The binder covers a patch of a transcriptional regulator from Actinomycetota where a helix lies beside a strand. Two leucines and a tyrosine offer nonpolar surface, with charged side chains around them and in nearby loops.

The target sequence is: MKLVIGIVRPEKTNDVLEALYRAEIRGVSLSRIQGHGGELDRVETYRGTQVKMGLEDKVRFEVAVSDDVVEKTIEAICEAGRTGEVGDGKIFVHDLTEAVRIRTGERDVDAVSPKR

The starting design, a helical minibinder of 93 residues, is: GKSPLEIILEGLLKALEKLKNEEIIKKANAMLNTIDNFIEDDEEEAKEELKEFKKNKPKQFKRMIKALKKYKNSKKFDKDILEIIKALLKIAQ

Predicted starting complex, target first:
């Protein structure tokens, strides 16, 4: 299993949710984050001084998926979240040793699969 | 900045007010499914965010409640989605 973490523009939140839903990916968790990202489209003219970018709100998606679904998940987030501009965000993929649904005790793929 | 739940609720309102075709129904389904995940993960936090939305944007909140009530028994949605609509109405009060 993998944990896919997508950091995207807040205005793309519903587009990404729709893309994930259409790809049959459920069990998505969201949180708000703020980043002073590496977006340096304005640089101070004086040596050694950088003007900090303003705070950029982002939405953090978390999705636990089976290994065979990882590429589909990445593609959905990228295509729905992309504007082509600096600040579109990033995706991180982590190995996931175990997932457990607290309510039912279901484990791994069963813990993150939609109820039928 | 807006919370993720507020962003989703605003999108849901727009979808429900323009519910014309299967594409918009799918958008509403995605948002409702995600709201259900919020409720399952932490119902008390979801309630608090709904109270904050009502406090900060009372006209949008009222429109959302009206739209949810309009569709809570609609044949446009599957039974599982209708149950989410009813659950959202219950915790929004």
């Amino acid at each position: 299993m993998k944990l896919v973490i997508g950091i995207v523009r807040p205005e793309k939140t519903n587009d990404v949710l729709e893309a994930l839903y259409r790809a049959e990916i459920r069990g998505v968790s969201l949180s708000r984050i703020q980043g002073h990202g590496g977006e340096l489209d304005r640089v101070e003219t004086y040596r050694g001084t950088q003007v900090k970018m303003g705070l950029e709100d982002k939405v953090r998606f978390e999705v636990a998926v089976s290994d065979d679904v990882v590429e589909k998940t990445i593609e959905a987030i990228c295509e729905a979240g992309r504007t082509g501009e600096v600040g579109d965000g990033k995706i991180f993929v982590h190995d996931l040793t175990e997932a457990v649904r607290i309510r039912t005790g279901e484990r791994d793929v069963d813990a993150v699969s939609p109820k039928r | 900045g807006k919370s993720p739940l507020e962003i989703i609720l605003e999108g849901l309102l727009k979808a429900l007010e323009k519910l014309k075709n299967e594409e918009i129904i799918k958008k509403a389904n995605a948002m409702l499914n995600t709201i259900d995940n919020f409720i399952e993960d932490d119902e008390e936090e979801a309630k608090e965010e709904l109270k904050e939305f009502k406090k900060n944007k009372p006209k949008q909140f009222k429109r959302m409640i009206k739209a949810l009530k309009k569709y809570k028994n609609s044949k446009k949605f599957d039974k599982d989605i209708l149950e989410i609509i009813k659950a959202l109405l219950k915790i929004a009060q």

Binder helix 1 meets the target's strand at L30 to R32 and its helix around N14 and L17. Binder helix 2 runs past target E18, Y21 and R22. All structures and binding outcomes here are computed, and none has been measured. Each mutant is made from the best binder so far, called the reference, and compared with it.

## A87V

Binder A87, in helix 5, has no lasting contact with the target. What does a larger nonpolar side chain do here?

A87V performs on a par with the reference in silico and is not kept. Valine makes no stable contact either, which probably explains the tie.

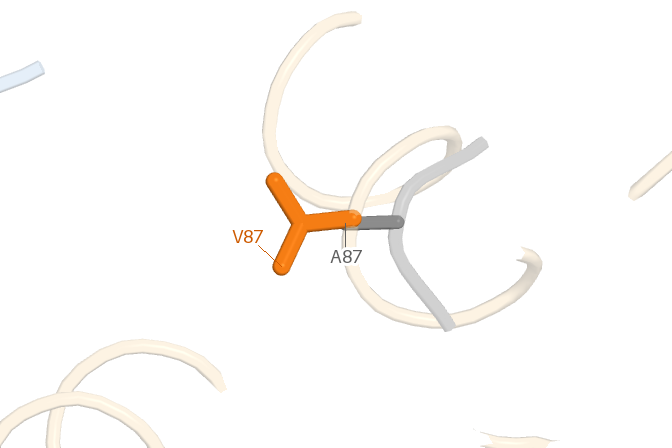
A87V is shown with the old side chain in gray and the new one in orange; target residues, blue in close-ups, are too distant to appear. Only one of the repeated predictions is pictured each time, with dashes for its possible hydrogen bonds; some don't hold up in repeat predictions, and the text doesn't count them.

## A30E

Binder A30, in helix 2, rests against target E18 and Y21. How does glutamate fare in its place?

A30E underperforms the reference by a wide margin in silico, so alanine stays. No reliable bound arrangement is predicted. A plausible reason is that glutamate crowds a space suited to a methyl group while bringing negative charge up to target E18.

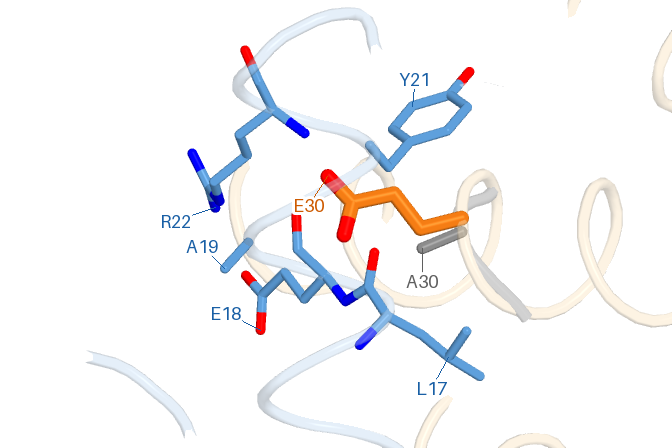
A30E is laid onto the earlier design's pose, beside target L17, E18, A19, Y21 and R22.

## N29S

Binder N29, in helix 2, touches target Y21. What happens when it shrinks to serine?

N29S outperforms the starting design in silico and becomes the reference. Serine touches the same tyrosine, so the contacts do not explain the gain.

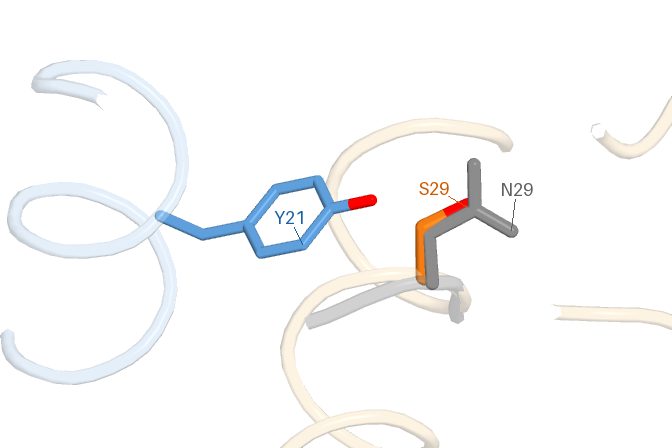
N29S is shown beside target Y21.

## I8H+E23K+K26M

Binder I8, in helix 1, lies against target L17. In helix 2, binder E23 forms a salt bridge with target R22 but sits near the like charge of target E18, and binder K26 also touches that arginine. What follows from changing all three?

In silico, the mutant greatly underperforms the reference and is dropped. It cannot be placed on the target with confidence. Histidine may suit the leucine poorly, and E23K puts a positive charge beside an arginine, but the three effects cannot be separated.

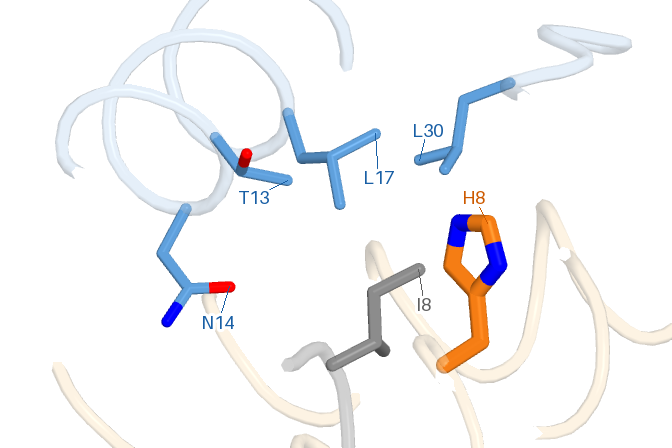
I8H is shown with target T13, N14, L17 and L30.

## S29P+N33P+D36Y

Along helix 2, binder S29 and N33 both contact target Y21, while binder D36 pairs with the charge of target K115. How do two prolines and a tyrosine compare?

They underperform heavily in silico, and the reference stands. No dependable complex emerges. Proline lacks the backbone hydrogen that helical bonding needs, so two of them may distort helix 2, although losing the salt bridge could also matter.

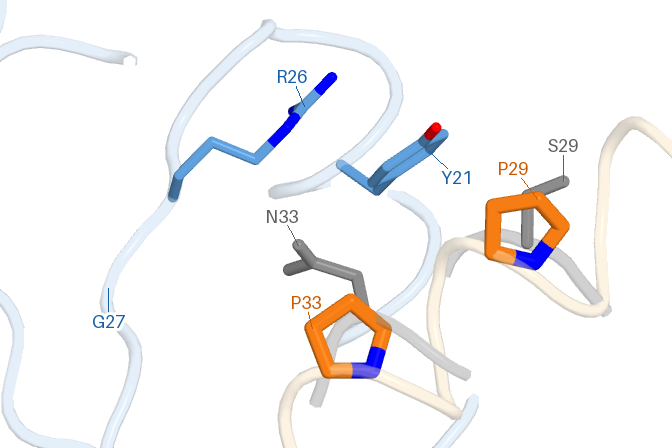
S29P+N33P is shown with target Y21, R26 and G27.

## E40L

Binder E40, late in helix 2, makes a salt bridge with target R103 and leans on target K115. What comes of trading its charge for leucine?

E40L underperforms the reference in silico and is set aside. Leucine contacts target R116 instead. Among these basic loop residues, a nonpolar contact seems a poor exchange for a charge pair.

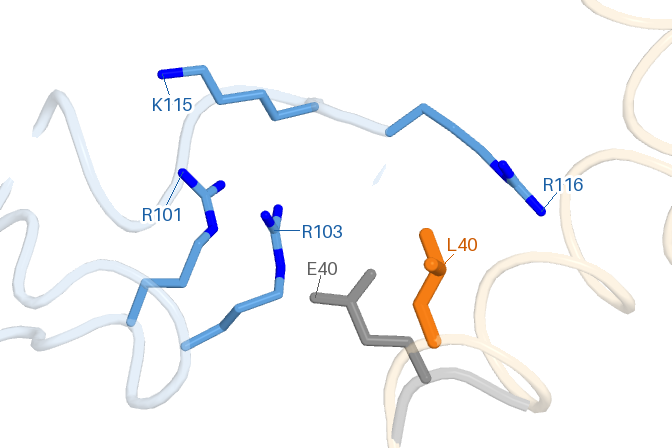
E40L is shown with target R101, R103, K115 and R116.

## I8E+E23D+E40K

Binder I8 touches target L17, while binder E23 and E40 form salt bridges with target R22 and R103, respectively. What if the first gains a charge, the second shortens and the third reverses its charge?

This mutant underperforms severely in silico and is not carried forward. Its position on the target is uncertain. Glutamate against a leucine and lysine facing an arginine are both plausible causes, though neither is isolated here.

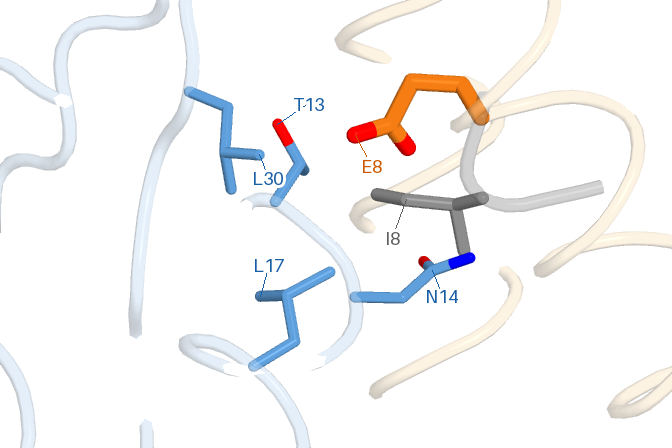
I8E is shown with target T13, N14, L17 and L30.

## K26L+S29L+D36T

In helix 2, binder K26 meets target R22, binder S29 meets target Y21, and binder D36 bridges to target K115. Where do two leucines and a threonine leave the design?

It comes out roughly level in silico, so the reference is unchanged. Binder L26 reaches both target Y21 and R22, binder L29 keeps the tyrosine contact, and binder N33 now touches target R26. The threonine has no steady partner. Added nonpolar contact may offset the lost salt bridge, or each change may matter little.

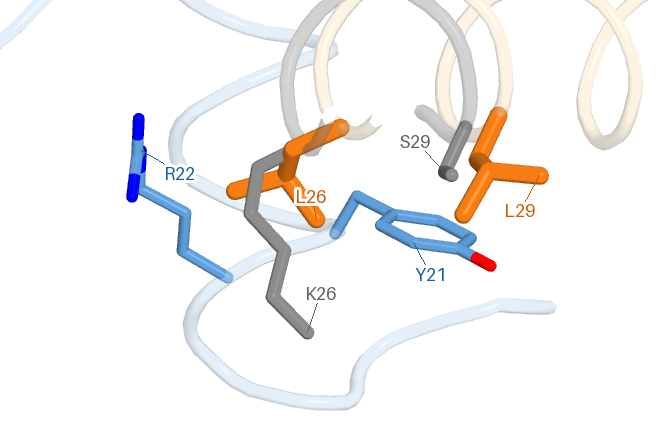
K26L+S29L is shown with target Y21 and R22.

## N33Q

Binder N33, in helix 2, sits against target Y21. Does it matter if its amide extends one carbon farther?

It does: N33Q sharply underperforms the reference in silico, and asparagine is retained. The mutant has no convincing predicted placement. Since the amide is preserved, the likely problem is length or geometry at a closely fitted site.

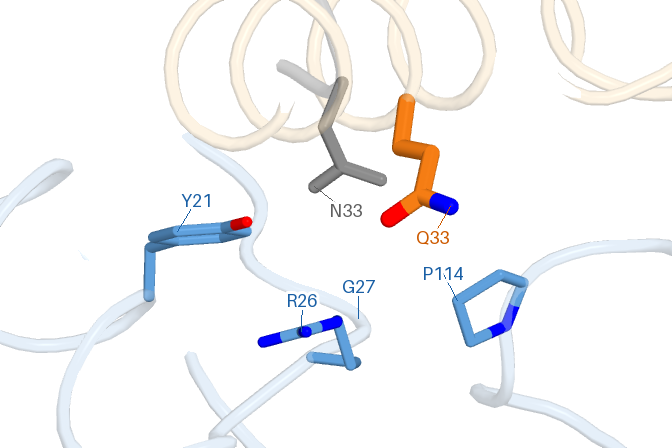
N33Q is shown with target Y21, R26, G27 and P114.

## K26I

Binder K26 lies alongside target R22. What does isoleucine do at this helix 2 position, with nothing else changed?

K26I outperforms the reference by a large margin in silico and is carried forward with N29S. Isoleucine still contacts target R22, and binder N33 gains contact with target R26. Removing a positive charge beside arginine probably helps, and a branched hydrocarbon may fit well against the arginine's nonpolar stem. Methionine and leucine also removed that charge, but their companion substitutions may have hidden any benefit.

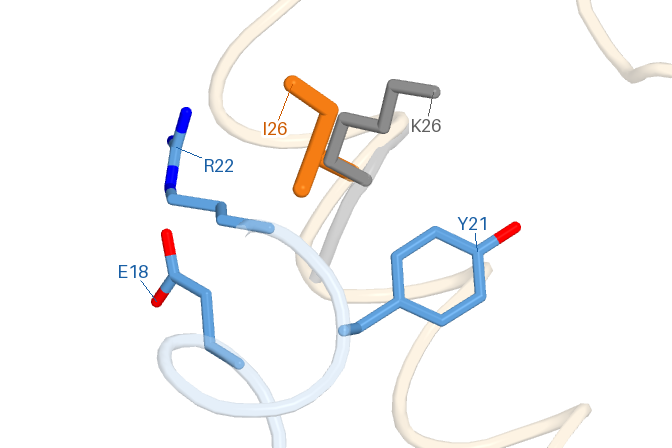
K26I is shown with target E18, Y21 and R22.

## A87V on the new reference

Binder A87, in helix 5, now grazes target R116. Does valine make a difference in this setting?

The mutant roughly matches the reference in silico, and alanine remains. Valine also just brushes the arginine, apparently too lightly to matter.

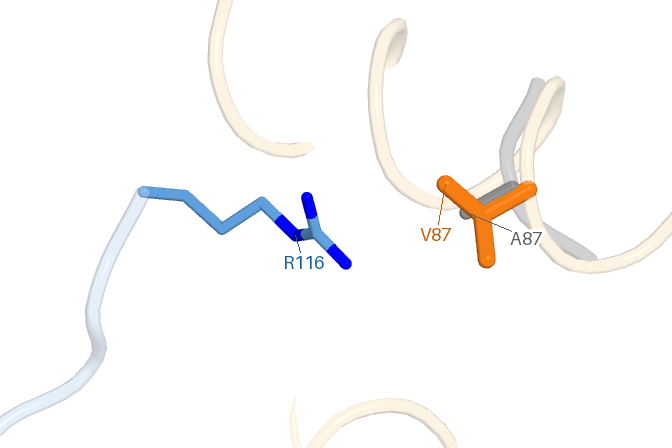
A87V is shown beside target R116.

## I8E

Binder I8 gives helix 1 a nonpolar contact with target L17. What does glutamate do here on its own?

I8E strongly underperforms in silico and is discarded. No trustworthy bound structure results, probably because burying a carboxylate against leucine is costly. This substitution alone could account for the earlier result with I8E+E23D+E40K, though that does not clear the other two.

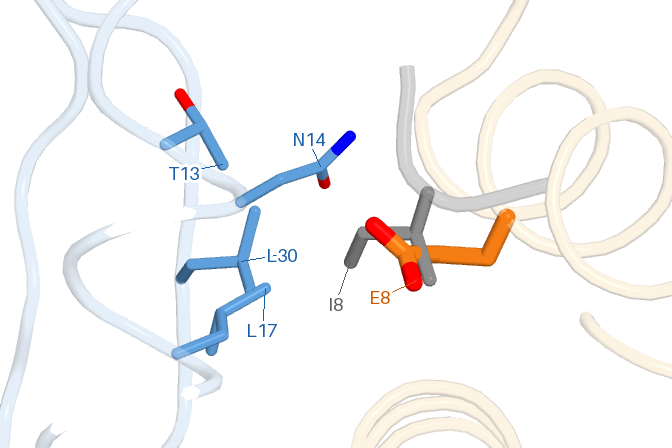
I8E is shown among target T13, N14, L17 and L30.

## P4E+I26E+D80T

Binder P4, in helix 1, covers target L30, S31 and R32. Binder I26 touches target R22, and binder D80, in helix 5, touches target R116. How do two glutamates near arginines fare, together with a threonine?

The combination underperforms the reference drastically in silico and is left behind. The prediction settles on no clear binding arrangement. A nearby opposite charge may not repay the loss of nonpolar contact, but no single substitution can be blamed.

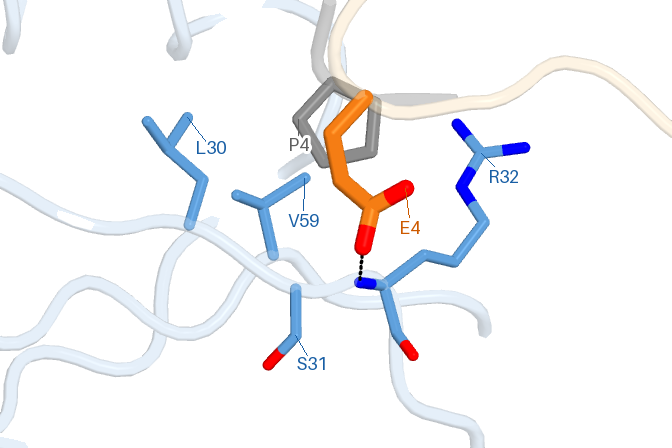
P4E is shown with target L30, S31, R32 and V59.

## I26Q

Binder I26 rests on target R22. What if it stays uncharged but becomes polar?

In silico, I26Q underperforms by a long way, so isoleucine keeps its place. Glutamine still touches target R22, but binder D36 loses its contact and salt bridge with target R116, and binder D80 loses contact with that residue too. Neutrality alone thus seems insufficient at position 26. Isoleucine's shape and nonpolar surface may help seat the binder so that distant contacts can form.

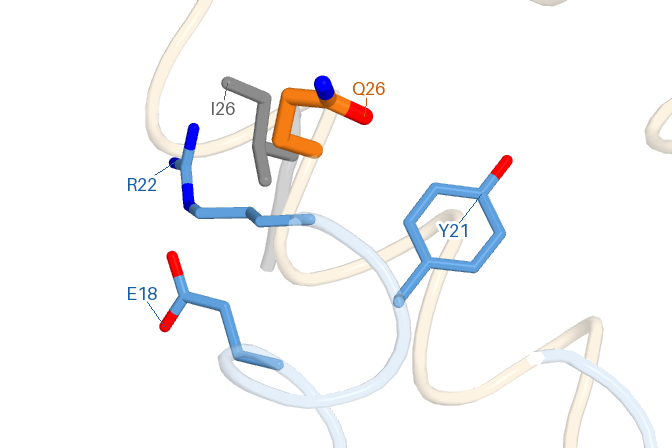
I26Q is shown with target E18, Y21 and R22.

## P4V+I8V+K27R

In helix 1, binder P4 lies over target L30, S31 and R32, and binder I8 meets target L17. In helix 2, binder K27 touches target E18 and forms a salt bridge with it. What do two valines and an arginine bring?

The mutant outperforms the reference in silico, and all three substitutions are kept. Binder V4 preserves the strand contacts, while binder V8 only skims target N14 and L17. Binder R27 lies against target N14 and E18 and forms salt bridges with target D15 and E18.

Elsewhere, the backbone hydrogen bond to target R32 passes from binder G1 to K2, binder M31 gains contact with target L17, and binder I7 loses target P10. Arginine's ability to span two acids is an appealing explanation, but the gain belongs to the three substitutions together.

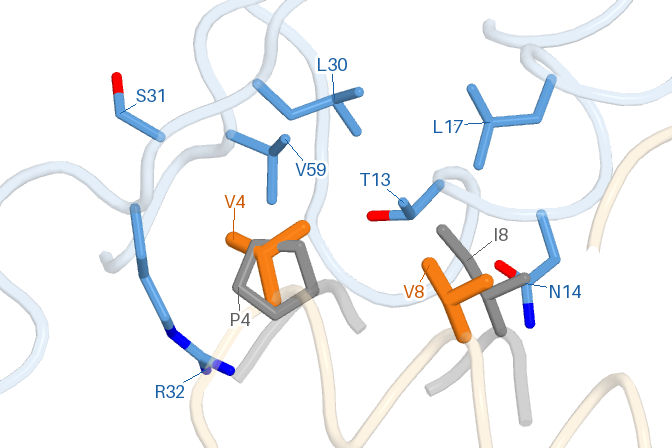
P4V+I8V is shown with target T13, N14, L17, L30, S31, R32 and V59.

## N37S

Binder N37, in helix 2, hydrogen bonds to the backbone of target R26 and V28. How does a shorter polar side chain compare?

N37S underperforms the reference in silico and is not adopted. Serine makes only glancing contact with target V28, and binder N33 loses its contact with target R26. The hydroxyl probably cannot reach the backbone groups that the amide engages.

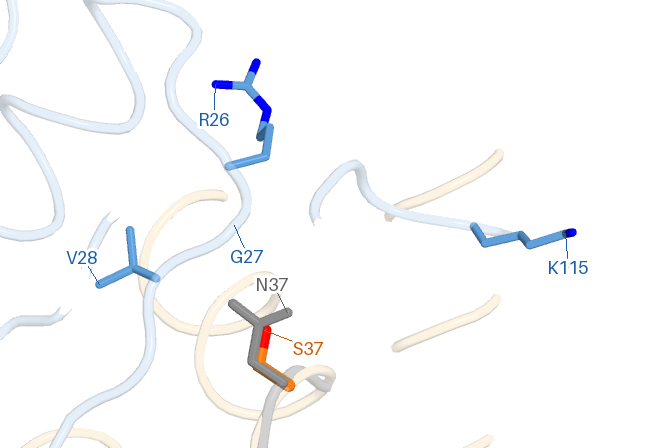
N37S is shown with target R26, G27, V28 and K115.

## What the predictions favor

The best design carries P4V+I8V+K26I+K27R+N29S and far outperforms the start in silico, with a confidently predicted interface.

Its sequence is: GKSVLEIVLEGLLKALEKLKNEEIIIRASAMLNTIDNFIEDDEEEAKEELKEFKKNKPKQFKRMIKALKKYKNSKKFDKDILEIIKALLKIAQ

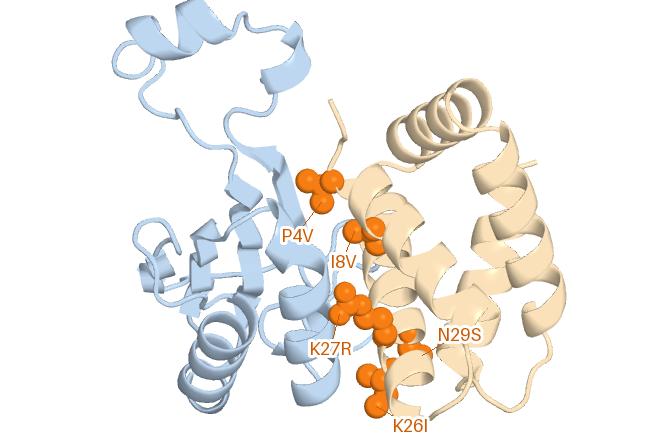
The final complex has the target in pale blue, the binder in pale orange and the side chains that differ from the start as orange spheres.

On binder helix 1, the predictions favor nonpolar side chains facing target L17 and the strand around L30. Valine serves at binder positions 4 and 8, though it was tested only in combination. Binder I7, M31, T34 and D41 also contribute contacts on this part of the target but were never varied.

Binder helix 2 carries most of the modelled interface. The clearest preference is for isoleucine at position 26, against target Y21 and R22. Around that tyrosine, the predictions favor binder serine over asparagine at 29, a small alanine at 30 and asparagine at 33. Binder N37 supplies hydrogen bonds to the target's loop backbone. Charge appears useful where it has a well-placed partner, as binder E40 does in target R103 and, less certainly, binder R27 does in target D15 and E18.

The predictions disfavor glutamate at binder positions 8 and 30, lysine or glutamine at 26, a longer amide at 33, a shorter side chain at 37, loss of the acid at 40 and, probably, prolines within helix 2. Overall they favor close nonpolar contact along the target's helix and strand, with polar side chains of just the length needed to reach its loops.